Student: The binder covers a surface of helix, strand and loop on the ribosomal protein L7/L12 C-terminal domain-containing protein from Kangiella, where charged residues border a hydrophobic patch.

The target sequence is: MSKETMSEGTHKVVLKGYGDLDKGKYYIEHALAELFGVDDKVAKKLLELSEEEPRTVKKGVDSKTAERYLKALKDTGAKGEVIDTRFDFSSLSLE

The starting minibinder, 89 residues long, is: QSLASLLAVRRMKMRAKRNVMLLVRNKMSPATIRLVKRQVRRIAQKYTKSELKEVLNFLDEMKENNPELKKAVEAVEEVVIEEIIQAPN

This is the structural model for those sequences.
Amino acid sequence: MSKETMSEGTHKVVLKGYGDLDKGKYYIEHALAELFGVDDKVAKKLLELSEEEPRTVKKGVDSKTAERYLKALKDTGAKGEVIDTRFDFSSLSLE
Amino acid sequence: QSLASLLAVRRMKMRAKRNVMLLVRNKMSPATIRLVKRQVRRIAQKYTKSELKEVLNFLDEMKENNPELKKAVEAVEEVVIEEIIQAPN
Repeated sequence: MSKETMSEGTHKVVLKGYGDLDKGKYYIEHALAELFGVDDKVAKKLLELSEEEPRTVKKGVDSKTAERYLKALKDTGAKGEVIDTRFDFSSLSLE
Repeated sequence: QSLASLLAVRRMKMRAKRNVMLLVRNKMSPATIRLVKRQVRRIAQKYTKSELKEVLNFLDEMKENNPELKKAVEAVEEVVIEEIIQAPN
């Protein structure tokens, strides 16, 4: 178990809400629930939260892994983004 | 469902409730929100997906039965939801 948790990567994946609404909200919720191994209610709550503000769903991975995870996320119909945390200055305040 | 898991879930529910009430007592101050989210995250990382789902159901019931606690419960739920995704089965 010890090796699994080592943060060797600098990328994270964030969920940014529903994306392809042509699929329908319930389809997206169910597909995301299957991807994350949670029930549809949890997936719905997570999607609703991510509409308000991006929510990290995977972290500490390399770019290649992050992009594969992002593709899987987008295939559910949800929106997401890969962020390189070494260059994530969006949280810095301008003084 | 083992006895150890049942007791662990009960303990987590009590800690979650305590953190909800701390937010209420401190009127959802930003400092209290940061403290509560850090504490709940650290605790939640010790539980399985199944155990955290039970905690989330408990929080949903608390919110339903006590609408005045809605914002505080939702702040704690946000962290539990985020941690369920990462938790082992």

How do they meet?

Tutor: Binder helix 4 lies against the target's F36, V42, L46, L49 and V57 and pairs with its R55, while helix 3 faces its K41 and K45. Every structure and outcome here comes from a prediction model and its rating of the interface, with nothing measured in a lab. Each design is compared with the parent, the best one so far.

Student: In binder helix 3, K49 hydrogen-bonds to the backbone of target F36. What does the swap K49Y do?

Tutor: It scores below the parent, and the model cannot place the binder reliably. Tyrosine probably cannot present a hydrogen-bond donor where the flexible lysine does.

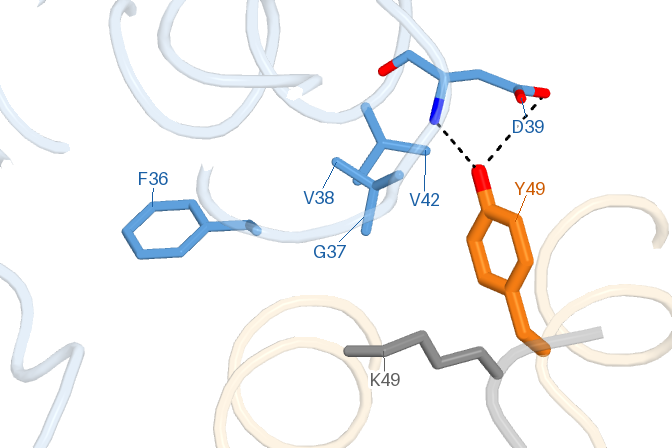
K49Y beside target F36, G37, V38, D39 and V42, with the old side chain gray, the new one orange and target residues blue. Dashes in these pictures mark polar contacts in a single prediction; the text follows the consensus of the predictions, so the two can differ.

Student: Take L56S, K63R and I81V together. In helix 3, L56 grazes target V42 and K45, and K63 sits near the like charge of K45. In helix 4, I81 rests on target K45, L46 and L49.

Tutor: Predicted affinity decreases sharply, and no dependable complex emerges. Serine removes hydrophobic surface and arginine keeps the repulsion, but the loss cannot be assigned to any one of the three swaps.

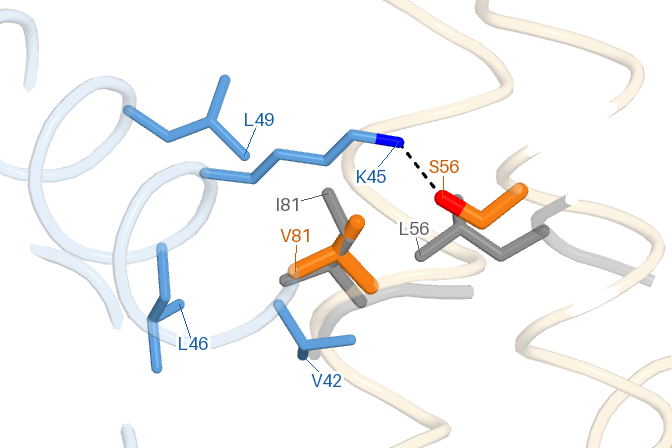
I81V and L56S near target V42, K45, L46 and L49.

Student: Binder I85, in helix 4, sits against target F36, L46 and V57. How does I85W fare?

Tutor: Computed binding goes far down, leaving the binder's position uncertain. Tryptophan is hydrophobic, but its double ring is probably too large for the space among those residues.

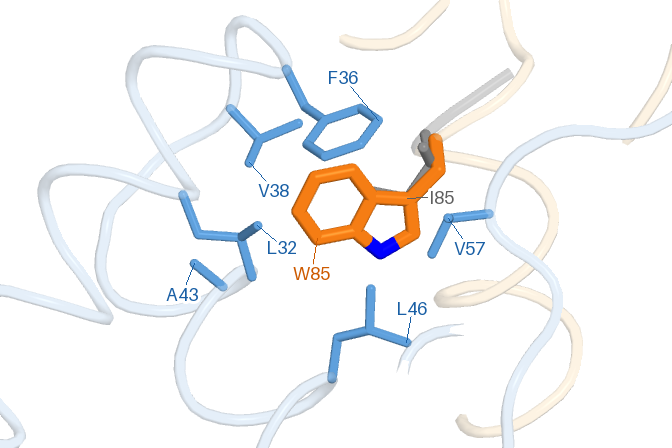
I85W among target L32, F36, V38, A43, L46 and V57.

Student: On the same helix, E78 touches target L49 and forms a salt bridge with target R55. What about E78W?

Tutor: That design is far inferior by the score, with no trustworthy docking. Tryptophan cannot supply a negative charge for R55, and its bulk may add to the cost.

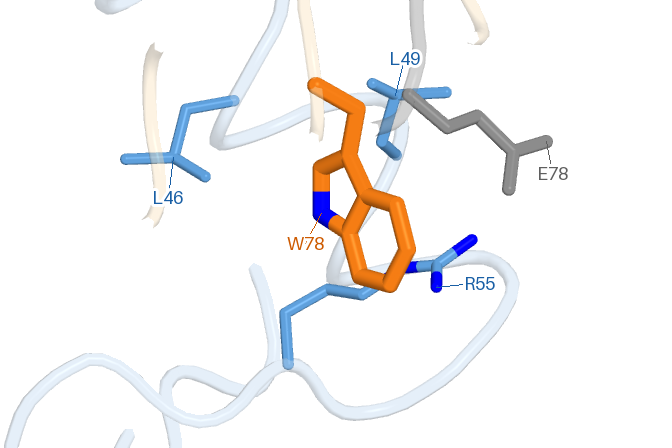
E78W beside target L46, L49 and R55.

Student: Back at binder K49 and its bond to the target's F36 backbone, what happens with K49W?

Tutor: It scores far below the parent. The model settles on no clear arrangement, and a rigid ring seems a poor substitute for a slender chain ending in an amine.

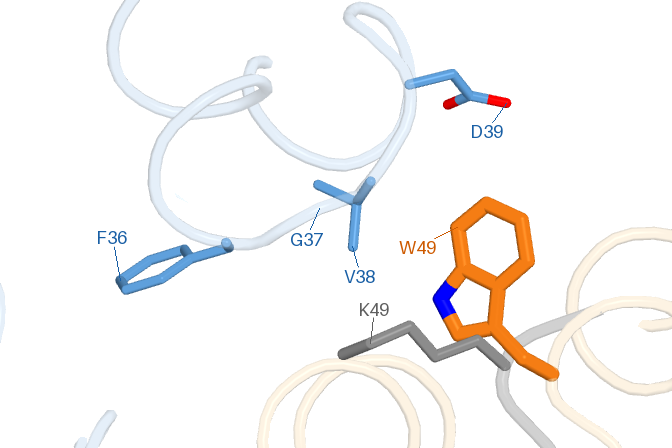
K49W near target F36, G37, V38 and D39.

Student: And K49N, which puts a small polar group at that backbone contact?

Tutor: Predicted affinity decreases greatly, again without a reliable complex. Asparagine can donate hydrogen bonds, but it likely lacks the reach or the charge needed here.

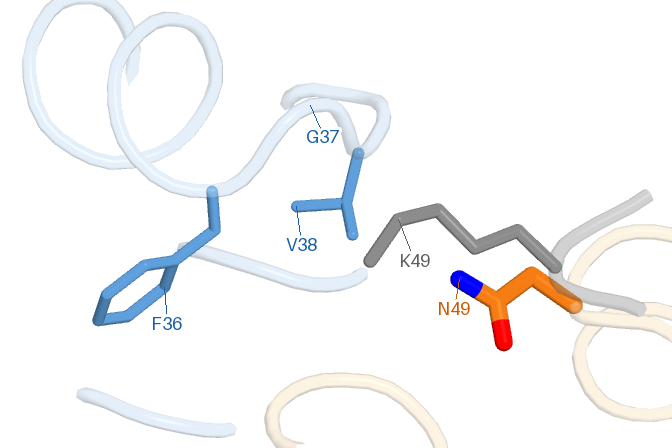
K49N near target F36, G37 and V38.

Student: I85V trims one carbon from the binder residue touching target F36, L46 and V57. What follows?

Tutor: Computed binding goes up by a large margin, and this design becomes the parent. V85 keeps F36 and V57 but no longer reaches L46. Together with the tryptophan result, that suggests a tight space where a smaller side chain lets the helix settle.

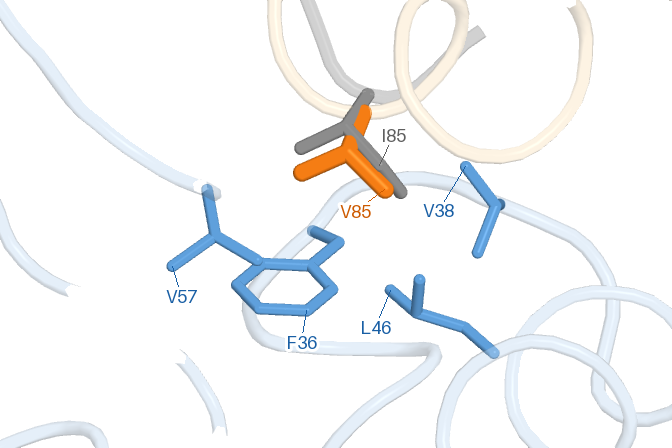
I85V among target F36, V38, L46 and V57.

Student: In this parent, binder E78 lies against target L49 and R55, with its salt bridge to R55. How does E78D compare?

Tutor: It is inferior by the score. D78 still touches L49 but loses R55, and binder I81 also loses its contact with L49. The charge is unchanged, so glutamate's extra length appears to matter.

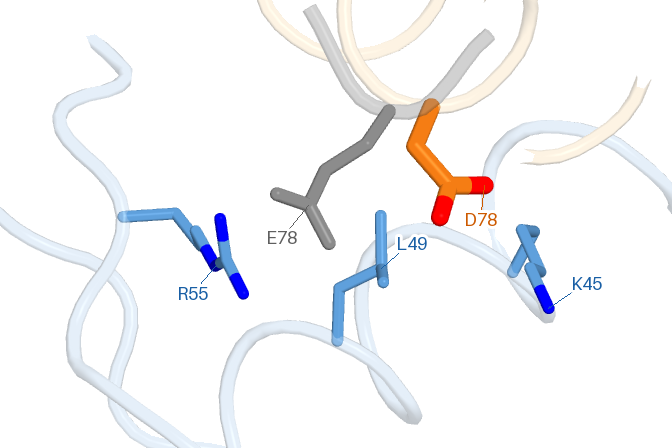
E78D beside target K45, L49 and R55.

Student: What about R34H, Q45N and V85M? In binder helix 2, R34 and Q45 only brush target E95 and K59, respectively, while V85 contacts target F36 and V57.

Tutor: The combination scores far below the parent, and its contacts cannot be read with confidence. A long methionine could crowd the space that suits valine, though the other swaps may contribute.

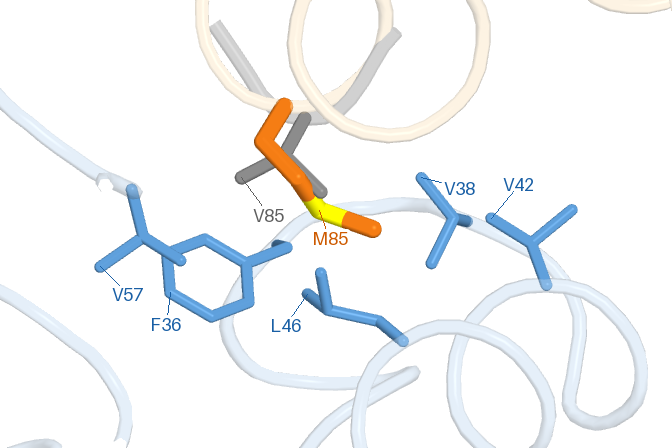
V85M among target F36, V38, V42, L46 and V57.

Student: Binder K53, in helix 3, leans on target D39 and makes a salt bridge with it. What does K53I do?

Tutor: Computed binding goes down. I53 makes no lasting contact with the target, plausibly because a hydrocarbon side chain offers aspartate neither a charge nor a hydrogen bond.

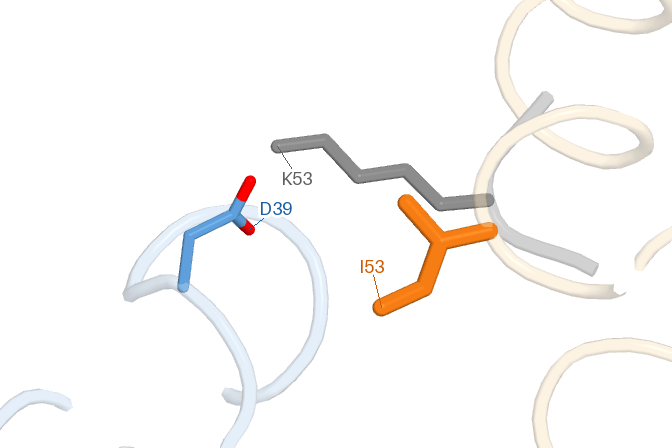
K53I beside target D39.

Student: Consider R38A, E82Y and I84V. Binder R38, in helix 2, pairs with target E95. In helix 4, E82 lies along target R55 in a salt bridge, and I84 touches target V38.

Tutor: Predicted affinity decreases steeply, and the binder has no well-defined placement. Removing the charges behind both salt bridges is a likely cause, but the individual effects are not separated.

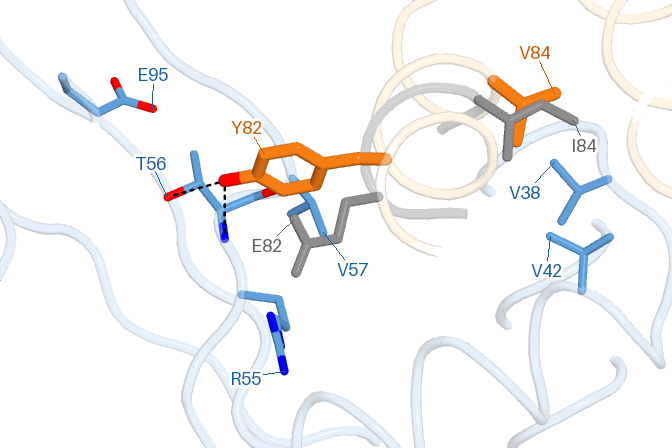
E82Y and I84V with target V38, V42, R55, T56, V57 and E95.

Student: How about D60N, E77P and Q86R? D60, in binder helix 3, bridges to target K41 and K45. In helix 4, E77 skims target K45 and Q86 rests on target V57.

Tutor: By the score it is much inferior, and the modelled complex is unreliable. Asparagine drops the charge facing the lysines, proline tends to disrupt helices, and arginine adds bulk and positive charge. Any of these could be responsible.

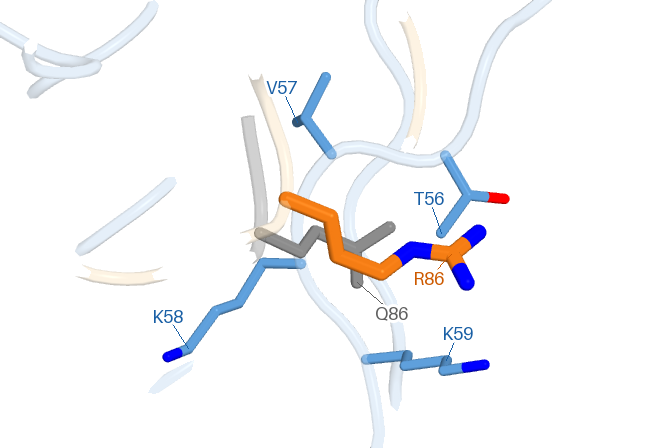
Q86R, laid onto the earlier design's pose, near target T56, V57, K58 and K59.

Student: K49E reverses the charge of the binder residue bonded to the target's F36 backbone. Where does it land?

Tutor: It scores far below the parent, with no convincing binding geometry. Glutamate cannot donate a hydrogen bond to a backbone carbonyl. Alongside tyrosine, tryptophan and asparagine, it suggests that this site favors lysine's combination of reach and a positive donor group.

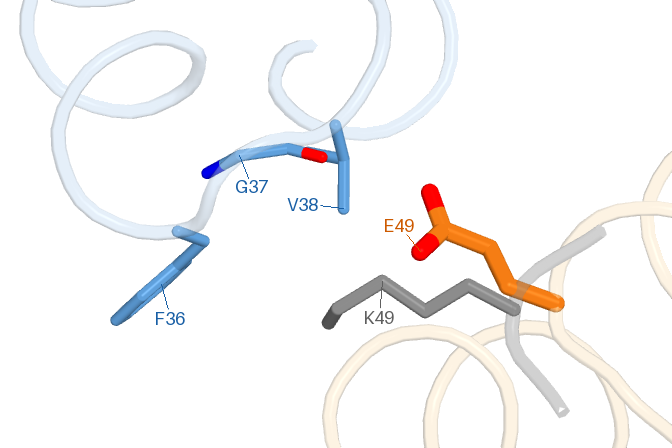
K49E near target F36, G37 and V38.

Student: What does I81V do alone, where the binder's isoleucine meets target K45, L46 and L49?

Tutor: Predicted affinity increases, so V81 joins V85 in the parent. It keeps K45 and L46 and gives up L49. The contacts alone do not explain the gain, though a smaller residue may seat the helix more comfortably. The earlier loss with L56S and K63R may therefore stem from those swaps, although that design also has I85.

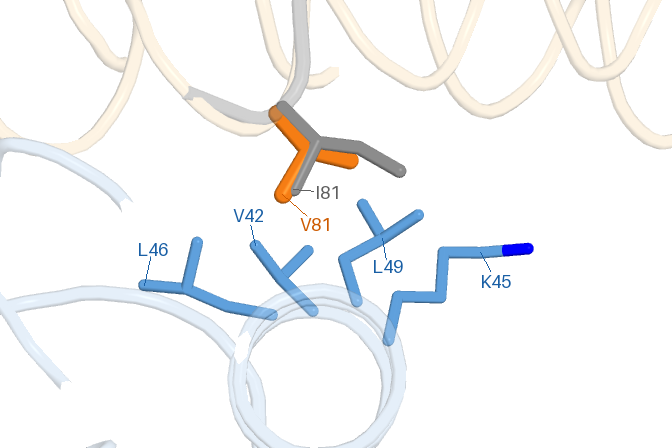
I81V beside target V42, K45, L46 and L49.

Student: K53G, D60I and E82K each change a binder residue in a salt bridge: K53 with target D39, D60 with target K41 and K45, and E82 with target R55. What is the result?

Tutor: Computed binding goes down heavily, and the model finds no secure fit. Lost charge pairing, a lysine facing R55 and a helix-loosening glycine could all play a part.

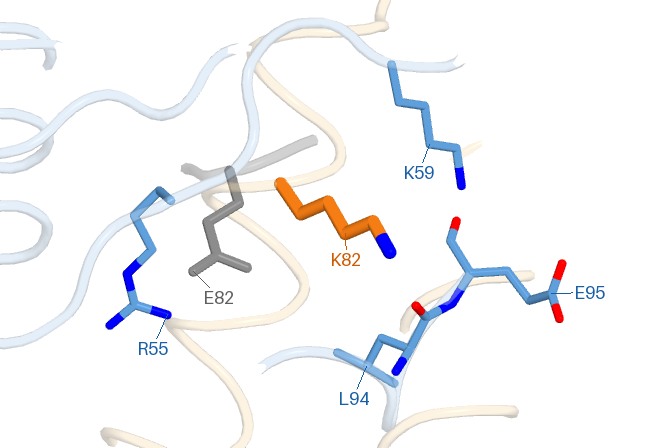
E82K near target R55, K59, L94 and E95.

Student: And K53S, L56V and I84L? In the parent, K53 pairs with target D39, L56 touches target V42, and I84 touches target V38.

Tutor: This design scores above the parent, and all three swaps carry forward. S53 hydrogen-bonds to D39, V56 meets target K45, and L84 now covers V42. Elsewhere, binder R34 gains a salt bridge with target E95, binder E77 settles against K45, and binder V85 reaches target L46, while binder E78 loses its packing against target R55 but keeps the salt bridge. Unlike isoleucine, serine preserves a polar partner for D39, which may help, but no single swap can take the credit.

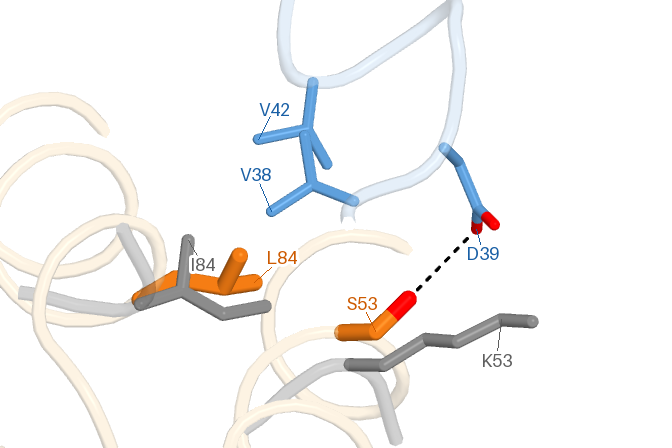
I84L and K53S with target V38, D39 and V42.

Student: With binder R34 in helix 2 now bridging to target E95, what does R34V do?

Tutor: Predicted affinity is essentially unchanged, and the parent stays. V34 has no persistent contact with the target, so that bridge seems to add little, perhaps because E95 is the target chain's last residue and may be mobile.

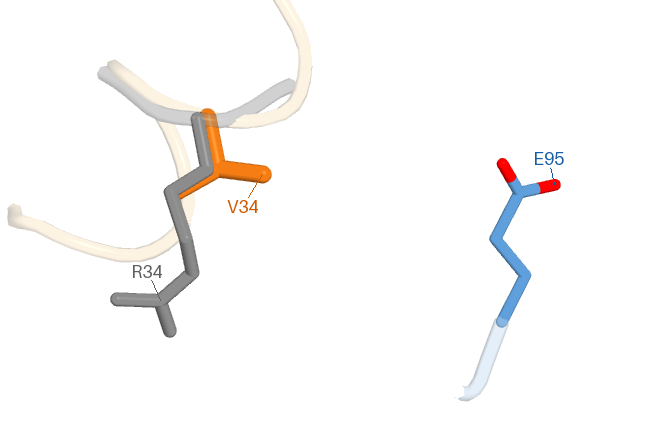
R34V beside target E95.

Student: Which design is best overall?

Tutor: The one carrying K53S, L56V, I81V, I84L and I85V. It scores far above the start, and its interface is predicted with confidence.

Its sequence is: QSLASLLAVRRMKMRAKRNVMLLVRNKMSPATIRLVKRQVRRIAQKYTKSELSEVVNFLDEMKENNPELKKAVEAVEEVVVEELVQAPN

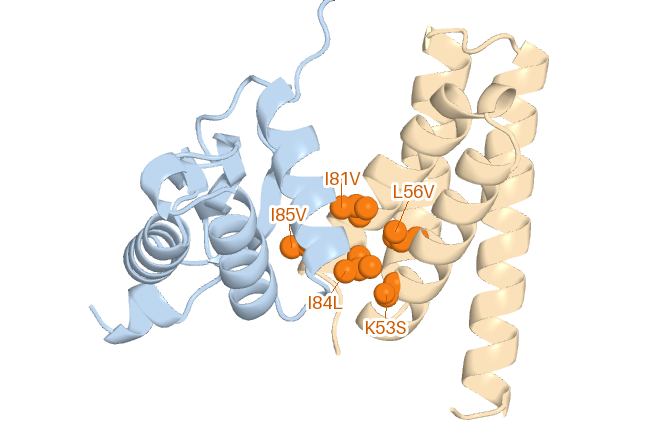
The whole final complex, with the target pale blue, the binder pale orange and the side chains that differ from the start as orange spheres.

Student: So what does this target want from a binder?

Tutor: The predictions favor compact hydrophobic side chains on helix 4: valine at 81 against target K45 and L46, and especially valine at 85 against target F36, L46 and V57. Leucine at 84, valine at 56 and serine at 53 are favored as a set, with position 53 offering target D39 a polar partner.

Around that core, they favor lysine at 49 for the target's F36 backbone and glutamate at 78, long enough to reach target R55. Binder D60, facing target K41 and K45, and binder E82, facing R55, also look worth keeping, though that evidence comes only from combined swaps. Binder R34 appears dispensable.

The predictions argue against bulk at 85, replacing K49, shortening or removing the acid at 78, and a purely hydrophobic residue at 53.